The surface that the binder covered was a patch of short helices and connecting loops on an acyl carrier protein from Chitinophaga. Leucine, phenylalanine, valine and methionine side chains lay there among serines, asparagines and glutamates. The binder was a nanobody of 125 residues, numbered here sequentially along the chain. All the structures and binding effects that follow were predicted by computation, and none was measured in a laboratory.

The target sequence was: MKNPIESTVINAISNSIDVPESSITAERTLNDLGFNSILAVQLFSKLQTQLGVETAPEELFQMSTVGEIVDYFENKAK

The starting nanobody was: EVQLLESGGGLVQPGGSLRLSCAASGRTLSTYNIGWFRQAPGKGREFVATISGDGSEIYYGDSVKGRFTISRDNSKNTAYLQMNSLRAEDTAVYYCAALDAGVPIFFIRLFTDYWGQGTQVTVSS

In silico complex, binder last:
Amino acid sequence: MKNPIESTVINAISNSIDVPESSITAERTLNDLGFNSILAVQLFSKLQTQLGVETAPEELFQMSTVGEIVDYFENKAK
Amino acid sequence: EVQLLESGGGLVQPGGSLRLSCAASGRTLSTYNIGWFRQAPGKGREFVATISGDGSEIYYGDSVKGRFTISRDNSKNTAYLQMNSLRAEDTAVYYCAALDAGVPIFFIRLFTDYWGQGTQVTVSS
Repeated sequence: MKNPIESTVINAISNSIDVPESSITAERTLNDLGFNSILAVQLFSKLQTQLGVETAPEELFQMSTVGEIVDYFENKAK
Repeated sequence: EVQLLESGGGLVQPGGSLRLSCAASGRTLSTYNIGWFRQAPGKGREFVATISGDGSEIYYGDSVKGRFTISRDNSKNTAYLQMNSLRAEDTAVYYCAALDAGVPIFFIRLFTDYWGQGTQVTVSS
């Protein structure tokens, strides 16, 4: 399964914390992966730019896992 | 660095109430957004409630809205979770969490900077 949005999100996470993409599974959280506050904010700024979408602050409550982040951006990016 | 210590957990009958406390040391709690999370056996961590550093923004998870109240007392360096109308499904280990107040509070579900050790709440007849 190759989903451009999913690949973009996973690649951005991998690059943010320098871990292999294979270790980034849907059940993991940014905390589990080793993010800090700065990296998490930078990740979302980067994804908005790369995917050409804007996240509303309240929509961040929709997400806690990598899978939910992917689902969110798949829904936003049309 | 801030250390968070939860207390106030225990065994309570359905319909009962408990108040959890989250005492902070090492840093002033007012510089953090505070969240409460819970984890039941075999489940992932669930968002319960969050309150901003100055107390001006408060959000609840859908499953606890109307029954739980989050508050903070910065003069005592402590945050609280008042849990009313408790149900069996509220049984879990409850964790206090802190997120730098310079980061938008809406990030609290995605990551937190610090976690407490947790306090057990058991709702059973």

In the starting model, most contacts came from the binder's CDR3 loop. Its F106 lay against the target's P57, E58, L60 and F61, and its F107 against A40, V41, F44 and L60. The following stretch, I108 through D113, reached from the target's F61 across to N31 and S37. Outside CDR3, the binder's framework residue F47 and CDR2 residues T50 and Y59 also met F61. Each trial was made on the best design so far, which I will call the reference, and compared with it.

Trial 1 was Y59D+L110F. The binder's Y59 had rested against the target's F61, while L110, in CDR3, had sat among the target's L30, F44, M63, S64 and I69. Predicted affinity was lower, and the start remained the reference. The variant had no reliable pose from which to read contacts. Aspartate may have been a poor neighbour for an aromatic ring, or phenylalanine too bulky for the leucine's place, but this trial could not separate the two.

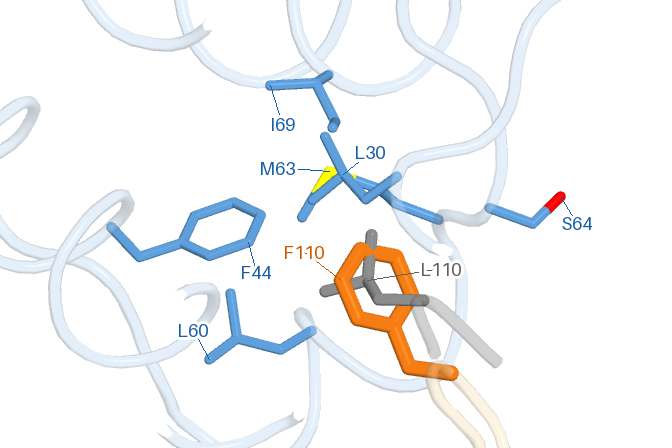
The L110F edit beside target residues L30, F44, L60, M63, S64 and I69, with the old side chain in gray, the new one in orange and the target's residues in blue. In every panel, a dashed line is a polar contact in that particular model; only those that persist from model to model count as bonds in the text.

Trial 2 was P104N, at a CDR3 proline that had made no consistent contact with the target. The modelled interface improved, and this variant became the reference. The asparagine only grazed the target's P57, and the binder's T50 lost its contact with F61. Those changes hardly explained the gain, though removing proline's backbone constraint may have let the loop settle more comfortably.

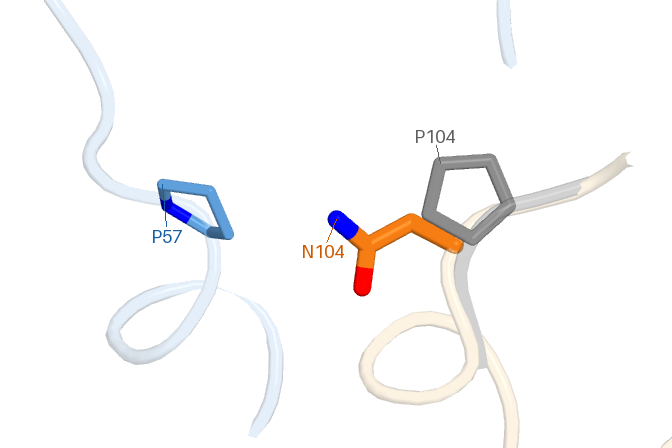
The P104N edit near the target's P57.

Trial 3, L110Y, replaced the leucine that nestled among the target's L30, F44, M63, S64 and I69. The edit was expected to hurt badly and was dropped. No dependable pose emerged. Tyrosine brought a broad, rigid ring and a hydroxyl to a mostly nonpolar pocket, which probably could not accommodate them.

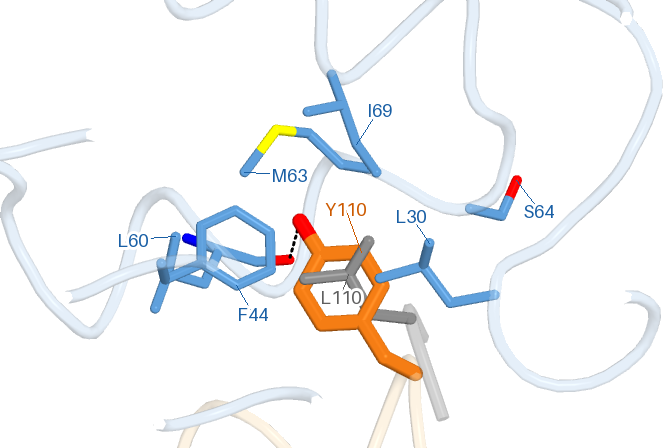
The L110Y edit with the target's L30, F44, L60, M63, S64 and I69.

In trial 4, L110R put an arginine in place of that same pocket-filling leucine. Predicted affinity fell sharply, so leucine stayed. The model could not place this binder with confidence. Burying a long, charged side chain among the target's L30, F44 and M63 would likely have cost its contact with water without offering a compensating partner.

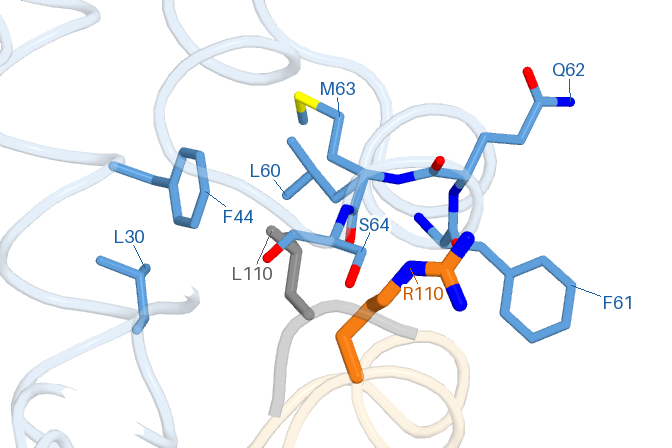
The L110R edit with the target's L30, F44, L60, F61, Q62, M63 and S64.

Trial 5 took L110F on its own, again exchanging the leucine beside the target's L30, F44, M63, S64 and I69. The modelled interface deteriorated severely, and the reference was unchanged. Here too the pose was uncertain. Phenylalanine has neither a hydroxyl nor a charge, so greasiness alone was evidently insufficient, and the pocket seemed to select by size and shape. This edit could also have accounted for the loss in trial 1, leaving the effect of Y59D unknown.

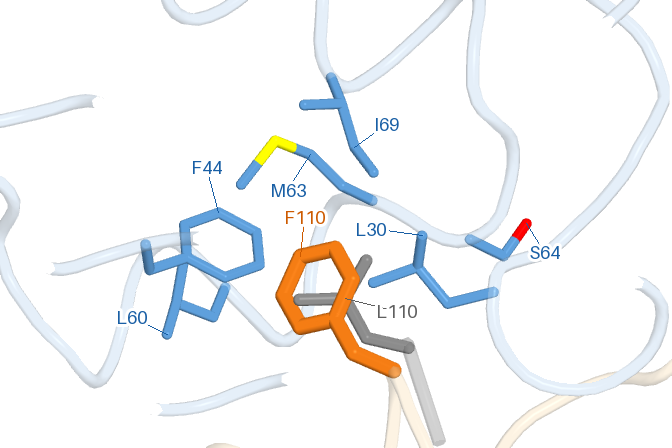
The L110F edit with the target's L30, F44, L60, M63, S64 and I69.

Trial 6 was T112S, in CDR3, where the threonine's backbone had hydrogen-bonded to the target's N31. Predicted affinity stayed about level, and threonine was retained. Serine made the same bond. Because that bond came from the main chain, the missing methyl group presumably mattered little.

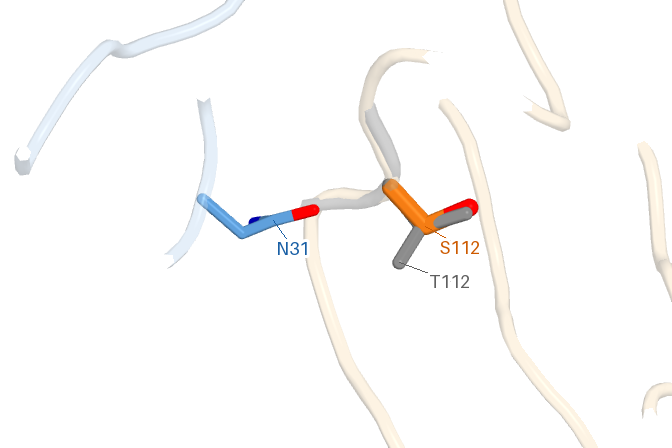
The T112S edit beside the target's N31.

Trial 7, D100R, reversed the charge of a CDR3 residue that had only brushed the target's S37. It was expected to hurt, and it was not kept. The arginine found no stable partner, and contacts shifted elsewhere. The backbones of the binder's R45 and F47 gained hydrogen bonds to the target's Q62, and T50 returned to F61. Meanwhile, the binder's R109 lost its bond to the F61 backbone, L110 lost I69, and T112 lost its bond to N31. The aspartate may have helped hold CDR3 in shape, and the new framework contacts apparently did not make up for the disturbance.

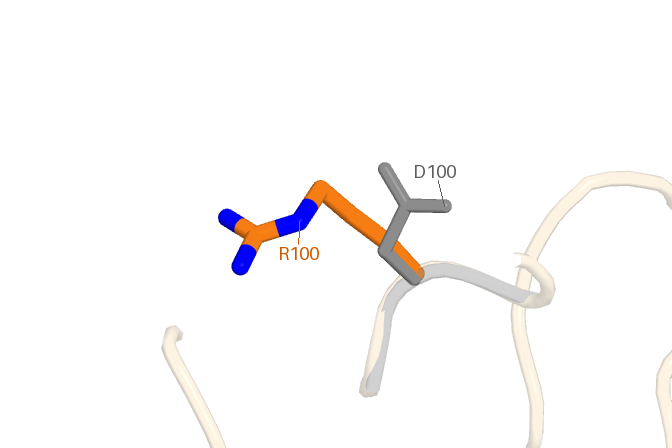
The D100R edit, with the old binder laid onto the new pose and no target residue close enough to be drawn.

Trial 8 was R109W. This CDR3 arginine had lain against the target's F61 and S64 and hydrogen-bonded to the F61 backbone. Predicted affinity was much lower, so arginine stayed. There was no trustworthy pose to inspect. A stiff tryptophan ring probably could not reproduce arginine's combination of a flexible stalk for packing and a polar tip for hydrogen bonding.

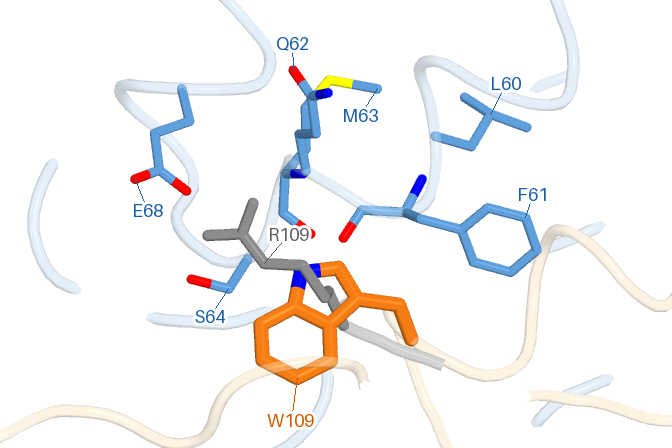
The R109W edit with the target's L60, F61, Q62, M63, S64 and E68.

Trial 9 combined two CDR3 edits, V103T+L110M. The valine had touched the target's V41, and the leucine had occupied the pocket of L30, F44, M63, S64 and I69. The modelled interface improved, and both edits entered the reference. T103 lightly touched the target's S37, while M110 packed against L30, F44 and M63. The binder also gained a bond from the F47 backbone to Q62, along with contacts from T50 to F61 and from F107 to A40. It gave up the hydrogen bonds from R109 to the F61 backbone, from T112 to N31 and from D113 to S37. Methionine, being nonpolar and flexible, plausibly fitted where rings had not, but neither edit could be credited alone.

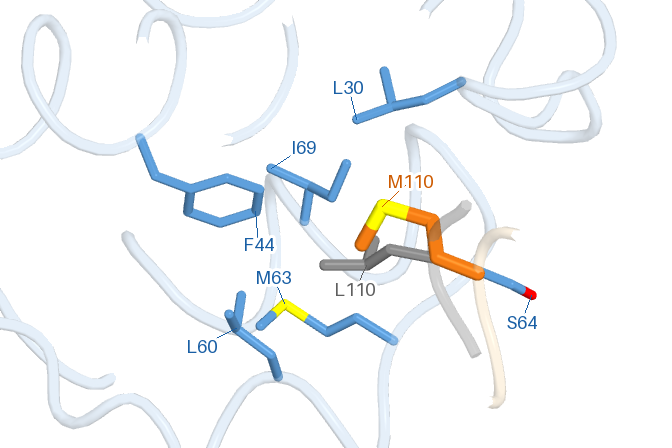
The L110M edit with the target's L30, F44, L60, M63, S64 and I69.

Trial 10 was R109V. In the new reference, the arginine ran along the target's F61, Q62, M63 and S64, with a hydrogen bond to the Q62 backbone and a salt bridge to E68. The substitution was expected to hurt greatly and was set aside. It yielded no convincing pose. Short, uncharged valine presumably could neither span that stretch nor replace the polar interactions.

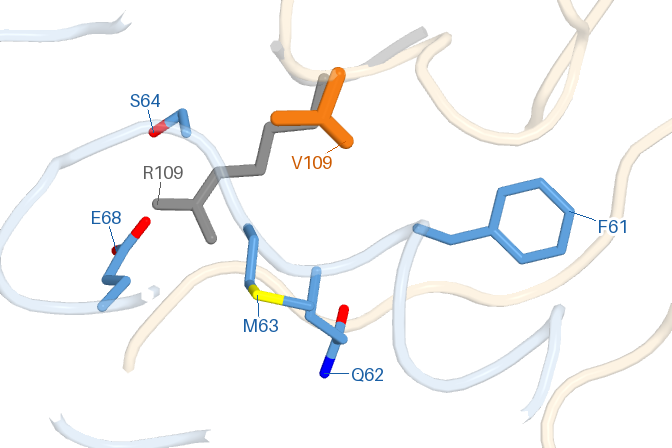
The R109V edit with the target's F61, Q62, M63, S64 and E68.

Trial 11, T31L, changed a residue in the binder's CDR1 that had no lasting contact with the target. Predicted affinity was essentially unchanged, and the reference stood. Leucine made no lasting contact either, so its extra nonpolar surface apparently had nothing to work against.

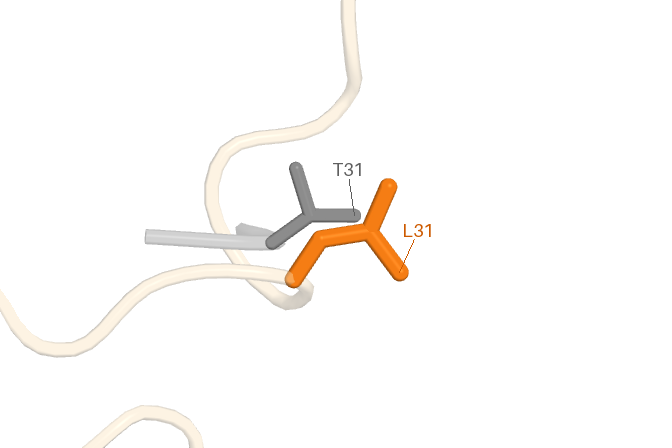
The binder's T31L edit, with no target residue close enough to be drawn.

Trial 12 was I108F, at a CDR3 isoleucine that had leaned on the target's F61. The modelled interface was about as good as before, and isoleucine remained. Phenylalanine also met F61, and the binder's M110 picked up a contact with I69. This position seemed to have room for either hydrophobic shape, with no clear reward for the ring.

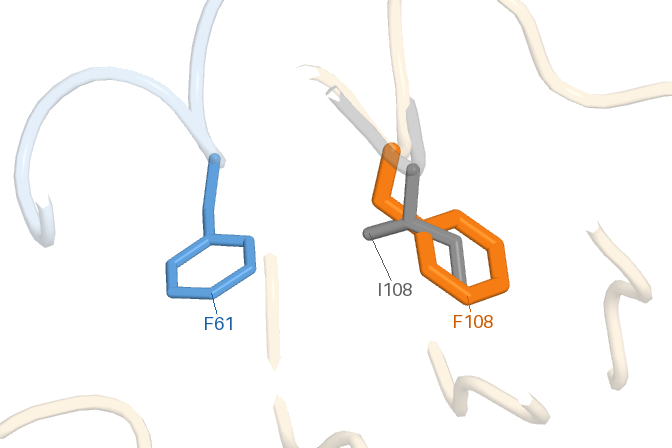
The I108F edit beside the target's F61.

In trial 13, R109P replaced the arginine that followed the target's F61 through S64 and paired with E68. Predicted affinity dropped steeply, and the edit was discarded. The binder's position could not be settled. Like tryptophan and valine, proline lacked arginine's flexible reach and charge, and it may also have distorted the loop backbone.

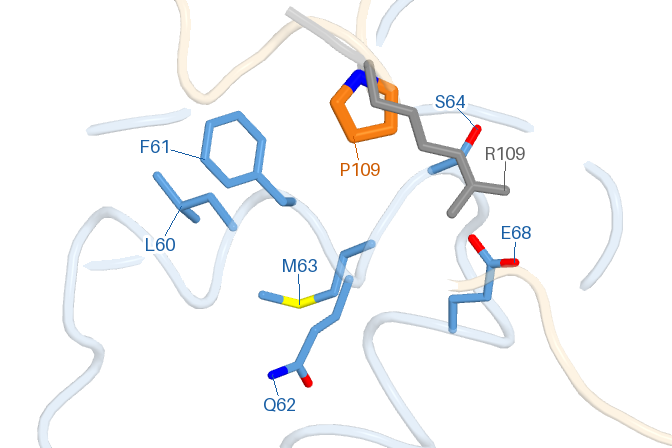
The R109P edit with the target's L60, F61, Q62, M63, S64 and E68.

Trial 14 was F111K. This CDR3 phenylalanine had covered the target's L30, N31, F35, N36, S37 and A40. The modelled interface deteriorated greatly, leaving the reference as it was. No credible pose was found. Although several of those neighbours were polar, none was acidic, and L30, F35 and A40 probably called for a nonpolar partner.

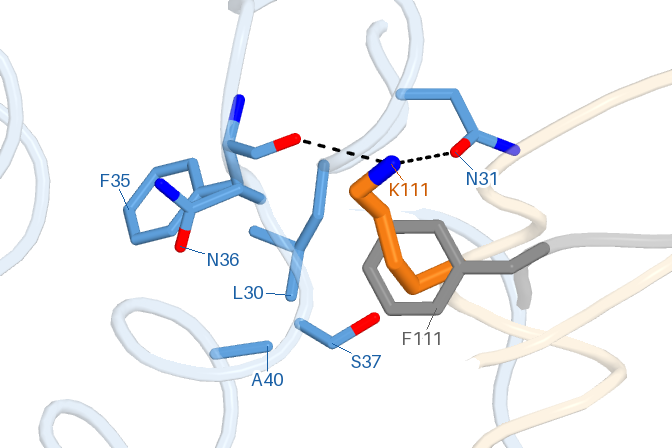
The F111K edit with the target's L30, N31, F35, N36, S37 and A40.

Trial 15 paired F107Y+R109L. The binder's F107 had contacted the target's A40, V41 and L60, while R109 had its contacts along F61 to S64 and its salt bridge to E68. Together the edits were expected to hurt severely, and neither was carried forward. The pose was again unreliable. Losing arginine could have been enough, given the other replacements there, so the effect of adding a hydroxyl at 107 remained unresolved.

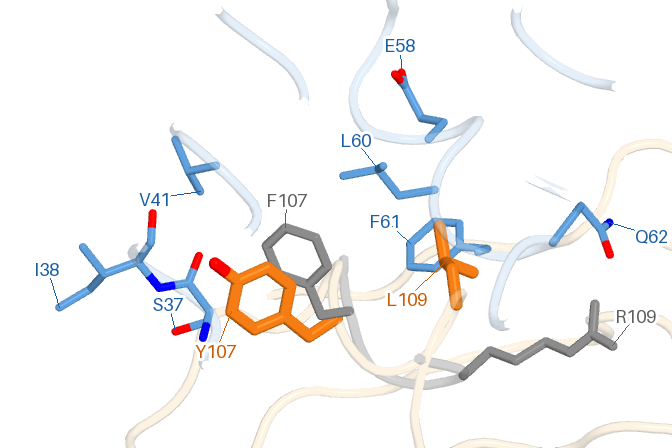
The R109L and F107Y edits, with the variant laid onto the earlier design's pose, beside the target's S37, I38, V41, E58, L60, F61 and Q62.

Trial 16 was F111I, replacing the ring that lay over the target's L30, N31, F35, N36, S37 and A40. Predicted affinity was much higher, and the variant became the reference. Isoleucine touched the same target residues, while the loop gained hydrogen bonds elsewhere. The binder's F106 bonded backbone to backbone with the target's F61, and R109 regained its bond to the F61 backbone and used its own backbone to bond with S64. The F47 bond to Q62 disappeared, as did the packing of T50 against F61 and of R109 against Q62. A likely reading was that the smaller side chain kept the nonpolar contact while letting CDR3 seat more closely.

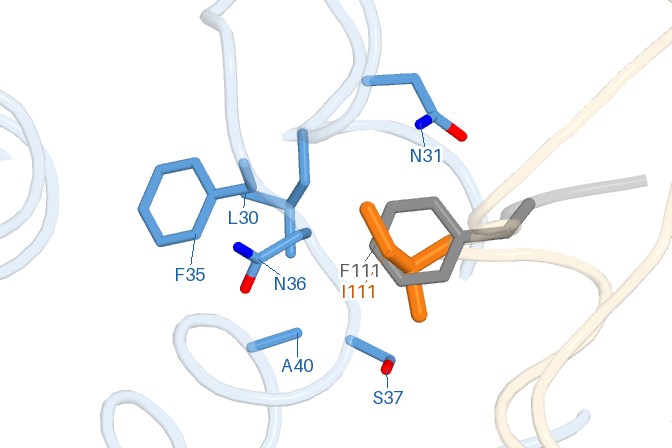
The F111I edit with the target's L30, N31, F35, N36, S37 and A40.

That left V103T+P104N+L110M+F111I as the best design overall, with a confidently modelled interface and a predicted affinity far higher than that of the start.

Its sequence was: EVQLLESGGGLVQPGGSLRLSCAASGRTLSTYNIGWFRQAPGKGREFVATISGDGSEIYYGDSVKGRFTISRDNSKNTAYLQMNSLRAEDTAVYYCAALDAGTNIFFIRMITDYWGQGTQVTVSS

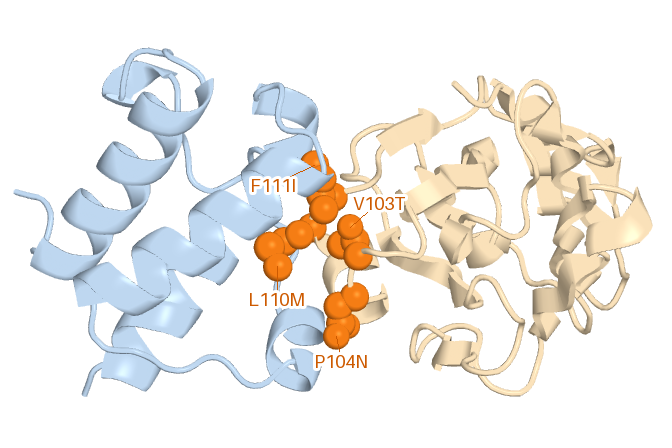
The whole final complex, with the target in pale blue, the binder in pale orange and the side chains that differ from the start as orange spheres.

So what did this target want from a binder? The predictions favored an interface carried by CDR3. At binder position 110, they favored leucine or methionine in the pocket around the target's L30, F44, M63 and I69, and disfavored aromatic rings and arginine. At 111, they preferred compact, nonpolar isoleucine to phenylalanine over L30, F35 and A40, and strongly disfavored lysine. At 109, they favored keeping arginine, which could both pack and hydrogen-bond along the target's F61 to S64, over tryptophan, valine or proline.

Around that core, the binder's F47, Y59, F106 and I108 gathered about the target's F61, and F107 covered V41, F44 and L60, although of these only position 108 was varied alone and it accepted either hydrophobic residue. The binder's T112 and D113 supplied hydrogen bonds to N31 and S37, with serine serving about as well at 112. Within the loop, the predictions favored asparagine over proline at 104 and aspartate over arginine at 100, while threonine at 103 was supported only together with methionine at 110. Above all, they favored nonpolar side chains sized to their pockets, with bulky rings and positive charges kept out of positions 110 and 111.